The target is a putative secreted protein from Duffyella gerundensis.

Target sequence: MKNSVKASLVSGLFIAMGTFSQVQAEDVAGGTVRFLGTVVNGACAVDAGDVDKVVQMGQVRVADFNGTAGTPAKLRQDVDIKLLDCDTSVAQTAAVTFKGTGSPGYNGILSAGFGAGAATGVGIQLFDTTGEPLLLNTRSTATQLIDGTNTLHFRAGYISVSDTVTPGNADATATFDITYA

Starting binder sequence: SDSSSFDAYRRIIRKALASLLDEFERLQAAFDNLRRSADDPDALDELQAEMDELRAELDELRAEDDDDVDEFYEEYQEIAYRYDEIYEEYIEAR

Co-folded model of the target and the binder:
């Protein structure tokens, strides 16, 4: 039996005699981790970041709408939906339907602003992968898929739906469905 | 908020409608190729009739008055839905 006492004795003598103090570790309540996800039956899987997507629309000025309904803001933001693990033997195309509440009098334009202090007279115009207008609750043009990763490039921009726009939050929510064919 | 406030929205709907017509014309060309190469072209007669009906509906909506924008949007949605059904029938027949 080999003895390794040499290193232990030296360390024990220095520590035990001079600075012997032991702080006991304490268990402190941490937090909760939630794991959220789904299993789907389709040709592709939506990237986790795009299942609950947040699009930063930025700020637009009331003056950008020029006191005239139907005036688009200059900036359009990308609304990219990434499809992973696409299997073109299952389906060859994908199309997207954006669903939500239409603006009053502009039912194909997504309503923006909710609650006290909301902006009024603005909505969100959606644009298809072609750059042409995409109306709410209608299916986009079908995009041809490749095996593996595909990205569907939509865009969104603010548009006035009244001659009078008032400032405030202009947040909006839409859901989307994907049709594989 | 008045009638002039809807002119831009009418143009947006008409651009979407023009885009749908372009898609339909591509589908028509694809269907014509399918029919020319089919072992039994007569099996496609019902789909041909549905496509002919949709073309007539598209032409009618394009020519239609858009004064009532809510109605015009709803009619566009109905035709877009019909196109989606025909597209899926084409995919199944292909």
């Amino acid at each position: 039996m080999k003895n390794s006492v040499k290193a232990s004795l030296v360390s024990g003598l220095f520590i035990a005699m001079g600075t012997f103090s032991q702080v006991q570790a304490e268990d402190v309540a941490g937090g909760t981790v939630r794991f959220l996800g789904t299993v789907v039956n389709g040709a592709c899987a939506v990237d986790a970041g795009d299942v609950d997507k947040v699009v930063q629309m930025g700020q637009v000025r009331v003056a950008d709408f020029n006191g005239t309904a139907g005036t688009p803001a200059k900036l359009r933001q990308d609304v990219d939906i990434k499809l992973l693990d696409c299997d073109t033997s299952v389906a060859q195309t994908a199309a997207v339907t954006f669903k939500g509440t239409g603006s009053p009098g502009y039912n194909g334009i997504l309503s923006a602003g909710f609650g006290a202090g909301a902006a009024t007279g603005v909505g969100i115009q959606l644009f298809d992968t072609t750059g042409e207008p995409l109306l709410l609750n209608t299916r986009s043009t079908a995009t041809q898929l490749i095996d593996g990763t595909n990205t569907l490039h939509f865009r969104a921009g603010y548009i006035s739906v009244s001659d009078t726009v008032t400032p405030g939050n202009a947040d909006a929510t839409a859901t989307f469905d994907i049709t594989y064919a | 908020s008045d009638s002039s406030s809807f002119d831009a929205y009418r143009r947006i709907i008409r651009k979407a409608l023009a885009s749908l017509l372009d898609e339909f014309e591509r589908l028509q060309a694809a269907f014509d190729n399918l029919r020319r190469s089919a072992d039994d072209p007569d099996a496609l007669d019902e789909l041909q009739a549905e496509m002919d009906e949709l073309r007539a509906e598209l032409d009618e909506l394009r020519a239609e008055d858009d004064d009532d924008v809510d109605e015009f949007y709803e009619e566009y949605q109905e035709i877009a839905y019909r196109y989606d059904e025909i597209y899926e029938e084409y995919i199944e027949a292909r």

Every structure and every effect on binding described here is a model's prediction, not a measurement.

What does S19N, in the binder's first helix, do?

Result: The mutant is far less likely to bind, by the model. S19 rests against target E132, but with asparagine the binder can no longer be placed reliably. The larger side chain may not fit here. The starting sequence remains the working design.

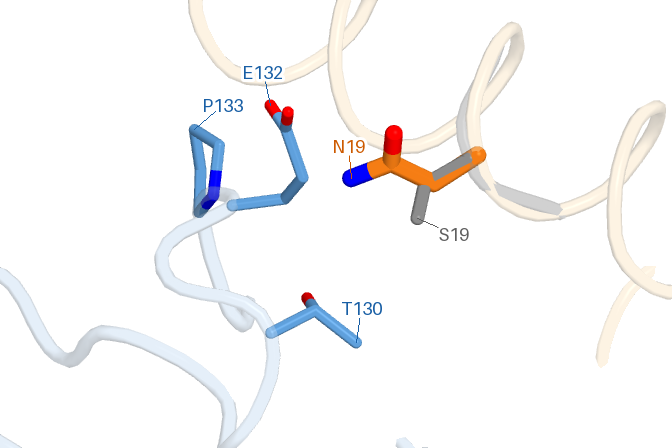
S19N overlaid on the earlier design's pose, with the old side chain in gray, the new one in orange and target T130, E132 and P133 in blue. In every panel, a dashed line is a polar contact in that particular model; the text follows the consensus of the predictions, so the two can differ.

How does S5V, early in helix 1, fare?

Result: It is predicted to weaken binding greatly and is dropped. S5 makes a backbone hydrogen bond with target Y106, whereas the mutant has no dependable docked position. Valine's branched side chain may be awkward near the start of the helix.

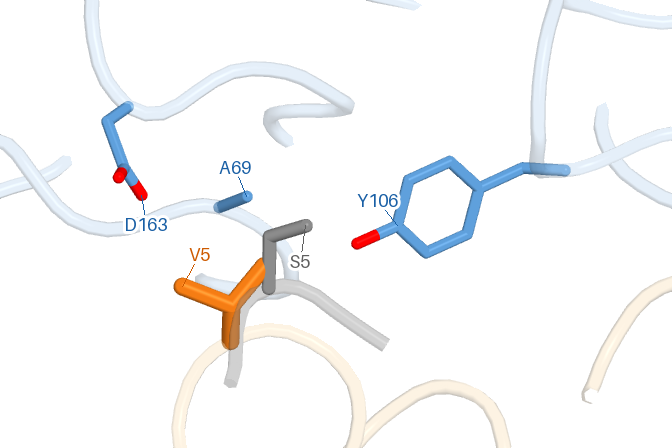
S5V beside target A69, Y106 and D163.

What follows from I13F, further along helix 1?

Result: The model finds this mutant less likely to bind, so isoleucine stays. I13 lies against target L135, and phenylalanine touches both L135 and G108. Binder Y9 gains contacts with target A69, G70 and S160, but the hydrogen bonds from binder S5 to target Y106 and from Y9 to target N107 disappear. The bulkier ring seems to displace this end of the helix.

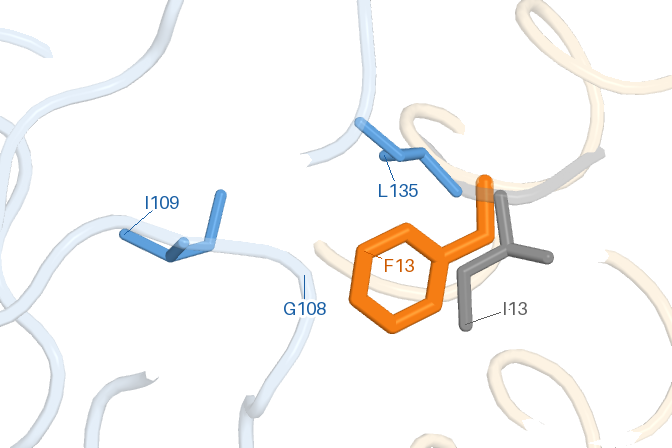
I13F with target G108, I109 and L135.

What happens when A8H in helix 1 is paired with D84K in helix 3?

Result: The pair is predicted to weaken binding sharply and is discarded. A8 sits against target G70 and D84 forms a salt bridge with target R139, while the mutant yields no trustworthy complex. Histidine could crowd the glycine and lysine could repel the arginine, but their effects cannot be separated.

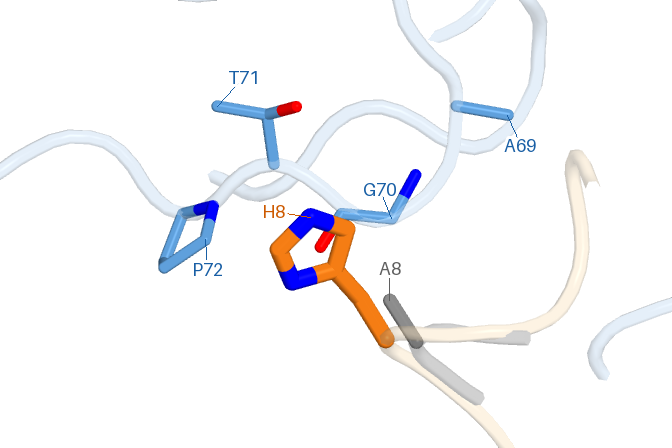
A8H near target A69, G70, T71 and P72.

How does the binder respond to A16L in helix 1?

Result: It becomes much less likely to bind, by the model. A16 nestles against target L135, and with leucine no convincing arrangement emerges. There is probably little room beyond a methyl group, and alanine is retained.

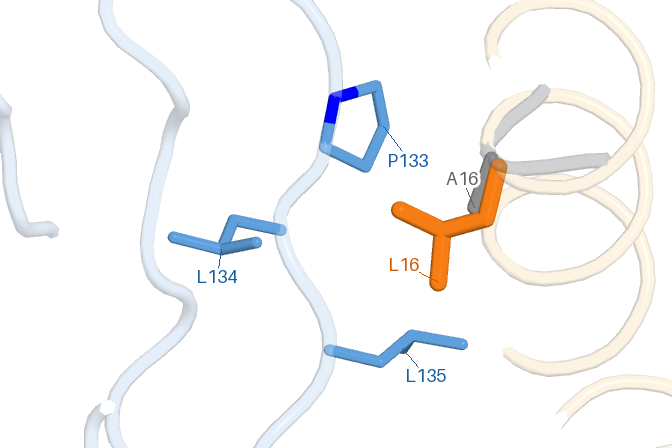
A16L overlaid on the earlier design's pose, with target P133, L134 and L135.

What is the effect of A80K in helix 3?

Result: It is predicted to strengthen binding. Alanine makes no lasting contact, whereas lysine hydrogen-bonds to the backbone of target R139. Its length probably lets the terminal amino group reach a carbonyl in that loop. A80K joins the working design.

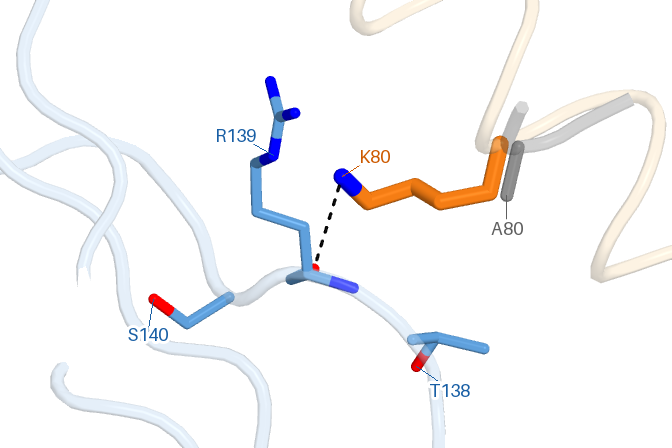
A80K with target T138, R139 and S140.

What does I91A, late in helix 3, change?

Result: The mutant is more likely to bind, by the model, and becomes the working design. Both side chains touch target A181. With alanine, binder Y87 also reaches A181 and recovers its hydrogen bond to target T93, while binder R94 settles against target Q92. Removing bulk may let this end of the helix sit closer.

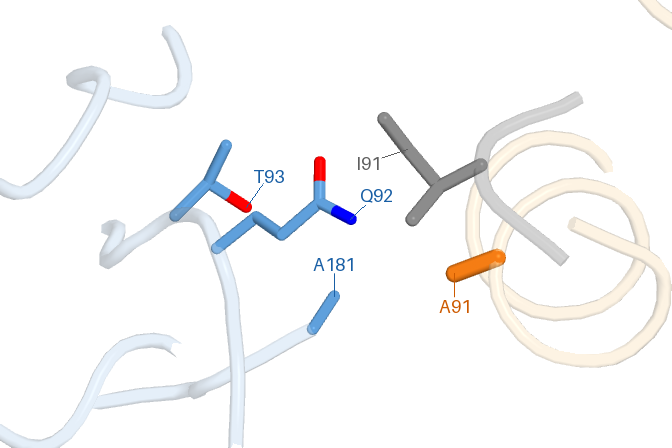
I91A beside target Q92, T93 and A181.

How do Y76R and K80A, both in helix 3, fare together?

Result: They are predicted to weaken binding greatly, and neither is kept. Y76 lies across target L135 and T138, but arginine only grazes T138, and alanine at 80 gives up the bond to the target's R139 backbone. Helix 1 loses contacts with target G70, P133 and L135, and new salt bridges to target E132 and R139 evidently do not compensate. K80A undoes an earlier gain, so the loss cannot be assigned to Y76R alone.

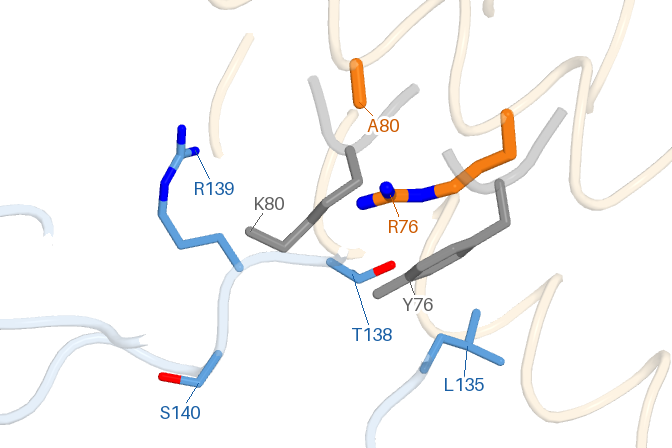
Y76R and K80A with target L135, T138, R139 and S140.

What comes of Y87L in helix 3?

Result: By the model, the mutant is less likely to bind. Y87 hydrogen-bonds to target T93 and rests on target A142 and A181, while leucine merely brushes A142. Binder A91 and R94 also lose their contacts with target A181 and Q92. Tyrosine's ring and hydroxyl appear to anchor this region, and it stays.

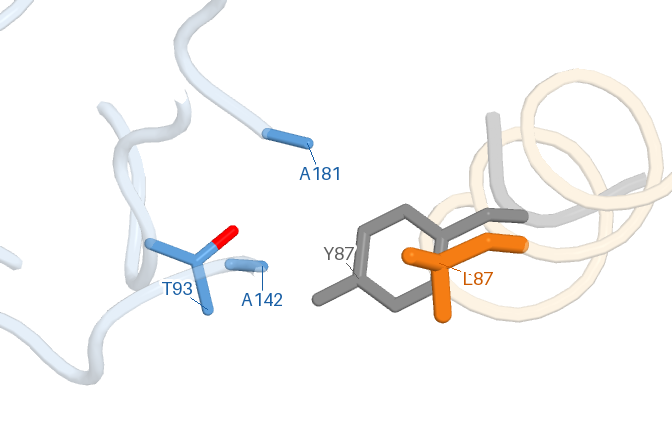
Y87L near target T93, A142 and A181.

What does K80L do in helix 3?

Result: It is predicted to weaken binding severely, so lysine is retained. Leucine's side chain cannot hydrogen-bond to the backbone of target R139, and the model cannot dock the mutant with confidence. Alanine lacks that bond too yet still docks, so a bulky nonpolar group may carry an extra cost beside this polar loop.

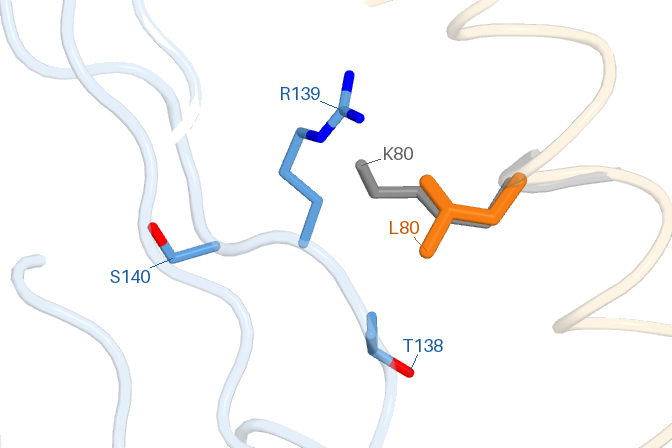
K80L with target T138, R139 and S140.

What happens with Y9K in helix 1 plus Y76F in helix 3?

Result: The mutant is far less likely to bind, by the model, and is set aside. Y9 fits against target Y106 and I109 and hydrogen-bonds to the backbone of target N107 and G108, while Y76 covers target L135 and T138. No reliable complex remains after the change. Y9K is chemically more drastic, since Y76F preserves the ring, but neither is tested alone.

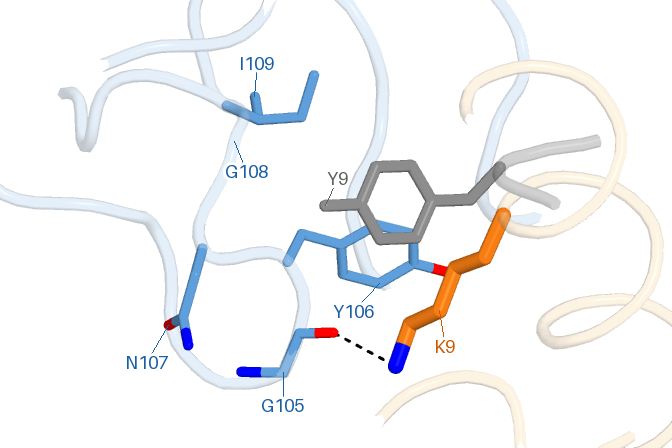
Y9K beside target G105, Y106, N107, G108 and I109.

How does A16L fare alongside E23A, also in helix 1?

Result: The combination is predicted to weaken binding greatly and is not adopted. L16 touches target P133 and L135, but binder I13, S19 and Y76 lose contact with target L135, E132 and T138, respectively. E23A removes a negative charge near target D128, along with a hydrogen bond to target T141. Leucine may wedge the surfaces apart, and E23A does not rescue it.

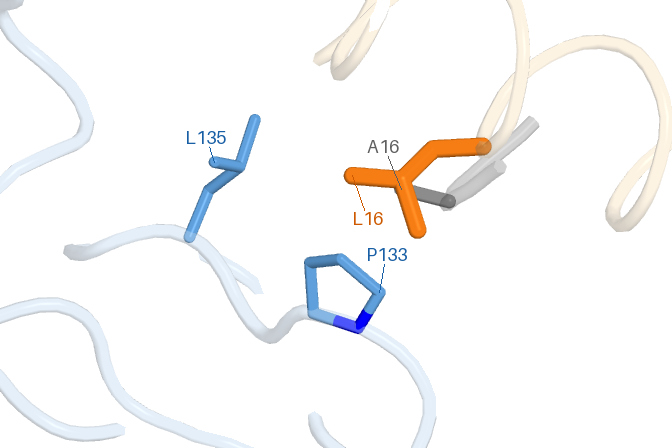
A16L with target P133 and L135.

What is the effect of R94E at the binder's C-terminus?

Result: The model rates the mutant less likely to bind, and arginine stays. R94 leans on target Q92, whereas glutamate finds no steady partner. Binder Q77 gains a contact with target T138, but binder Y87 loses its bond to target T93, and both Y87 and A91 leave target A181. Arginine may help hold this end in place.

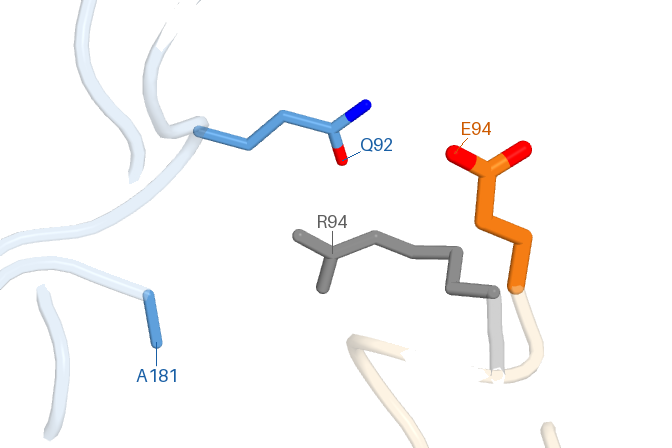
R94E near target Q92 and A181.

What follows from S4A, early in helix 1?

Result: Predicted binding is essentially unchanged. Neither serine nor alanine makes a lasting contact with the target, which probably explains the indifference. The working design keeps S4.

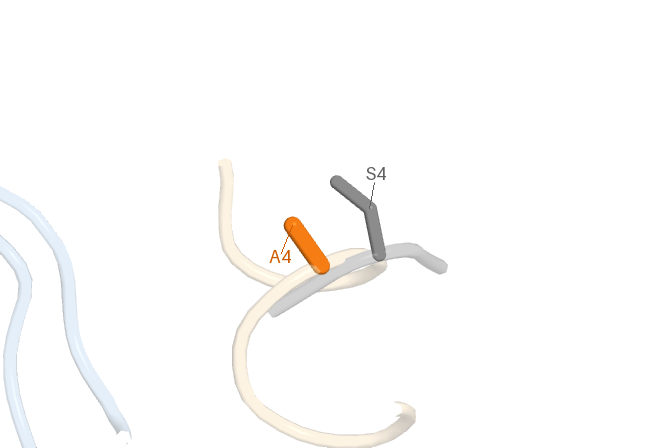
S4A, with no target residue close enough to be drawn.

What do S5G in helix 1 and E88D in helix 3 do together?

Result: They are predicted to strengthen binding, and both enter the working design. Glycine trades the backbone hydrogen bond with target Y106 for glancing contacts with target A69, G70 and Y106, and binder S1 gains a backbone hydrogen bond with target D163. D88 preserves the salt bridge to target R139 with a shorter side chain. Glycine may free the N-terminus to reposition, but neither mutation can be credited individually.

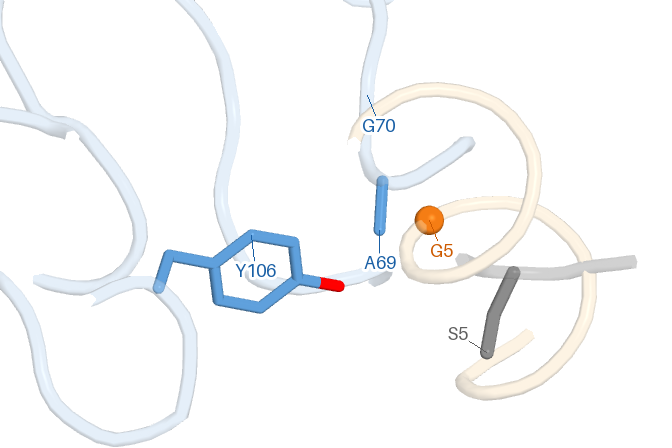
S5G beside target A69, G70 and Y106.

How does Q77Y in helix 3 fare?

Result: The mutant is about as likely to bind as the working design, by the model. Glutamine skims target L136, N137 and T138, and tyrosine sits more firmly on the latter two. The contacts do not explain why this brings no gain. Q77 stays.

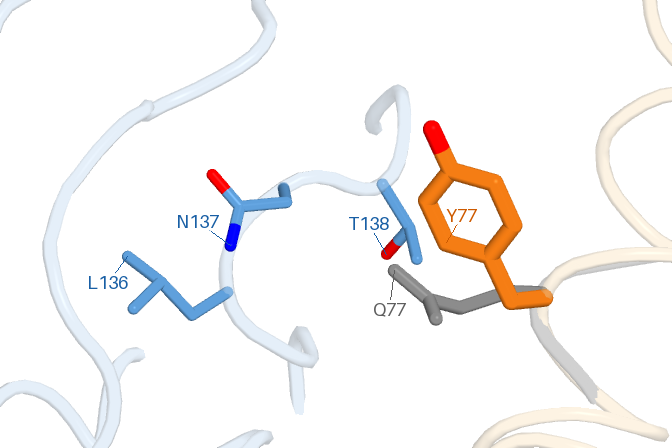
Q77Y with target L136, N137 and T138.

What does S19A do in helix 1?

Result: It is predicted to leave binding about the same and is not carried forward. Alanine rests against target E132 just as serine does. Taken with S19N, this suggests that small size matters here more than the hydroxyl.

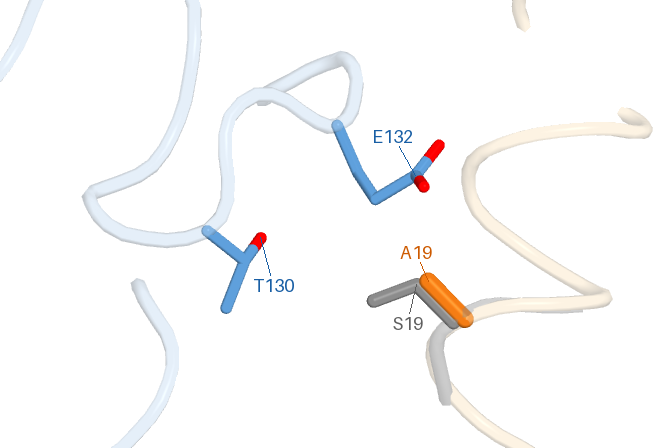
S19A near target T130 and E132.

The best design overall carries S5G, A80K, E88D and I91A, and by the model it is far more likely to bind than the starting binder.

Final sequence: SDSSGFDAYRRIIRKALASLLDEFERLQAAFDNLRRSADDPDALDELQAEMDELRAELDELRAEDDDDVDEFYEEYQEIKYRYDEIYDEYAEAR

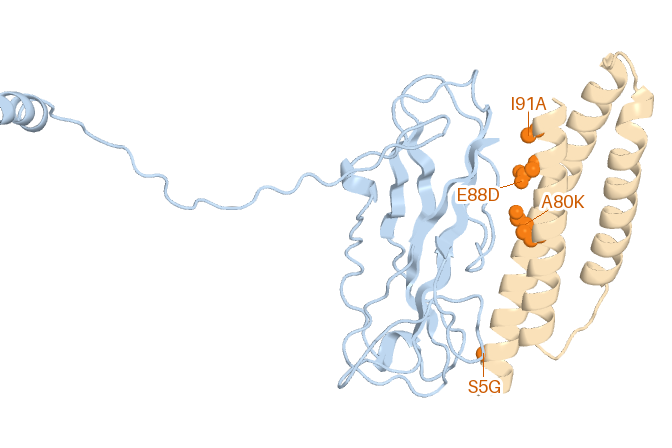
The final complex, with the target in pale blue, the binder in pale orange and side chains that differ from the start as orange spheres.

The predictions favor a binder that lays helices 1 and 3 across the target's loops around Y106 and L135. Binder Y9 and Y73 combine aromatic packing with hydrogen bonds to the target backbone, while binder I13, A16, Y73 and Y76 gather around target L135. Near target R139, the model favors lysine at binder position 80 to reach the backbone, and acidic side chains at 84 and 88 to pair with the charge. Toward the binder's C-terminus, it prefers tyrosine at 87, a small alanine at 91 and arginine at 94, which together engage target Q92, T93 and A181.

The predictions also favor keeping binder positions 5, 16 and 19 small. They argue against phenylalanine at 13, leucine at 80 or 87, and glutamate at 94. On the less certain evidence of paired mutations, they also discourage bulk at 8 and positive charge at 9, 76 or 84.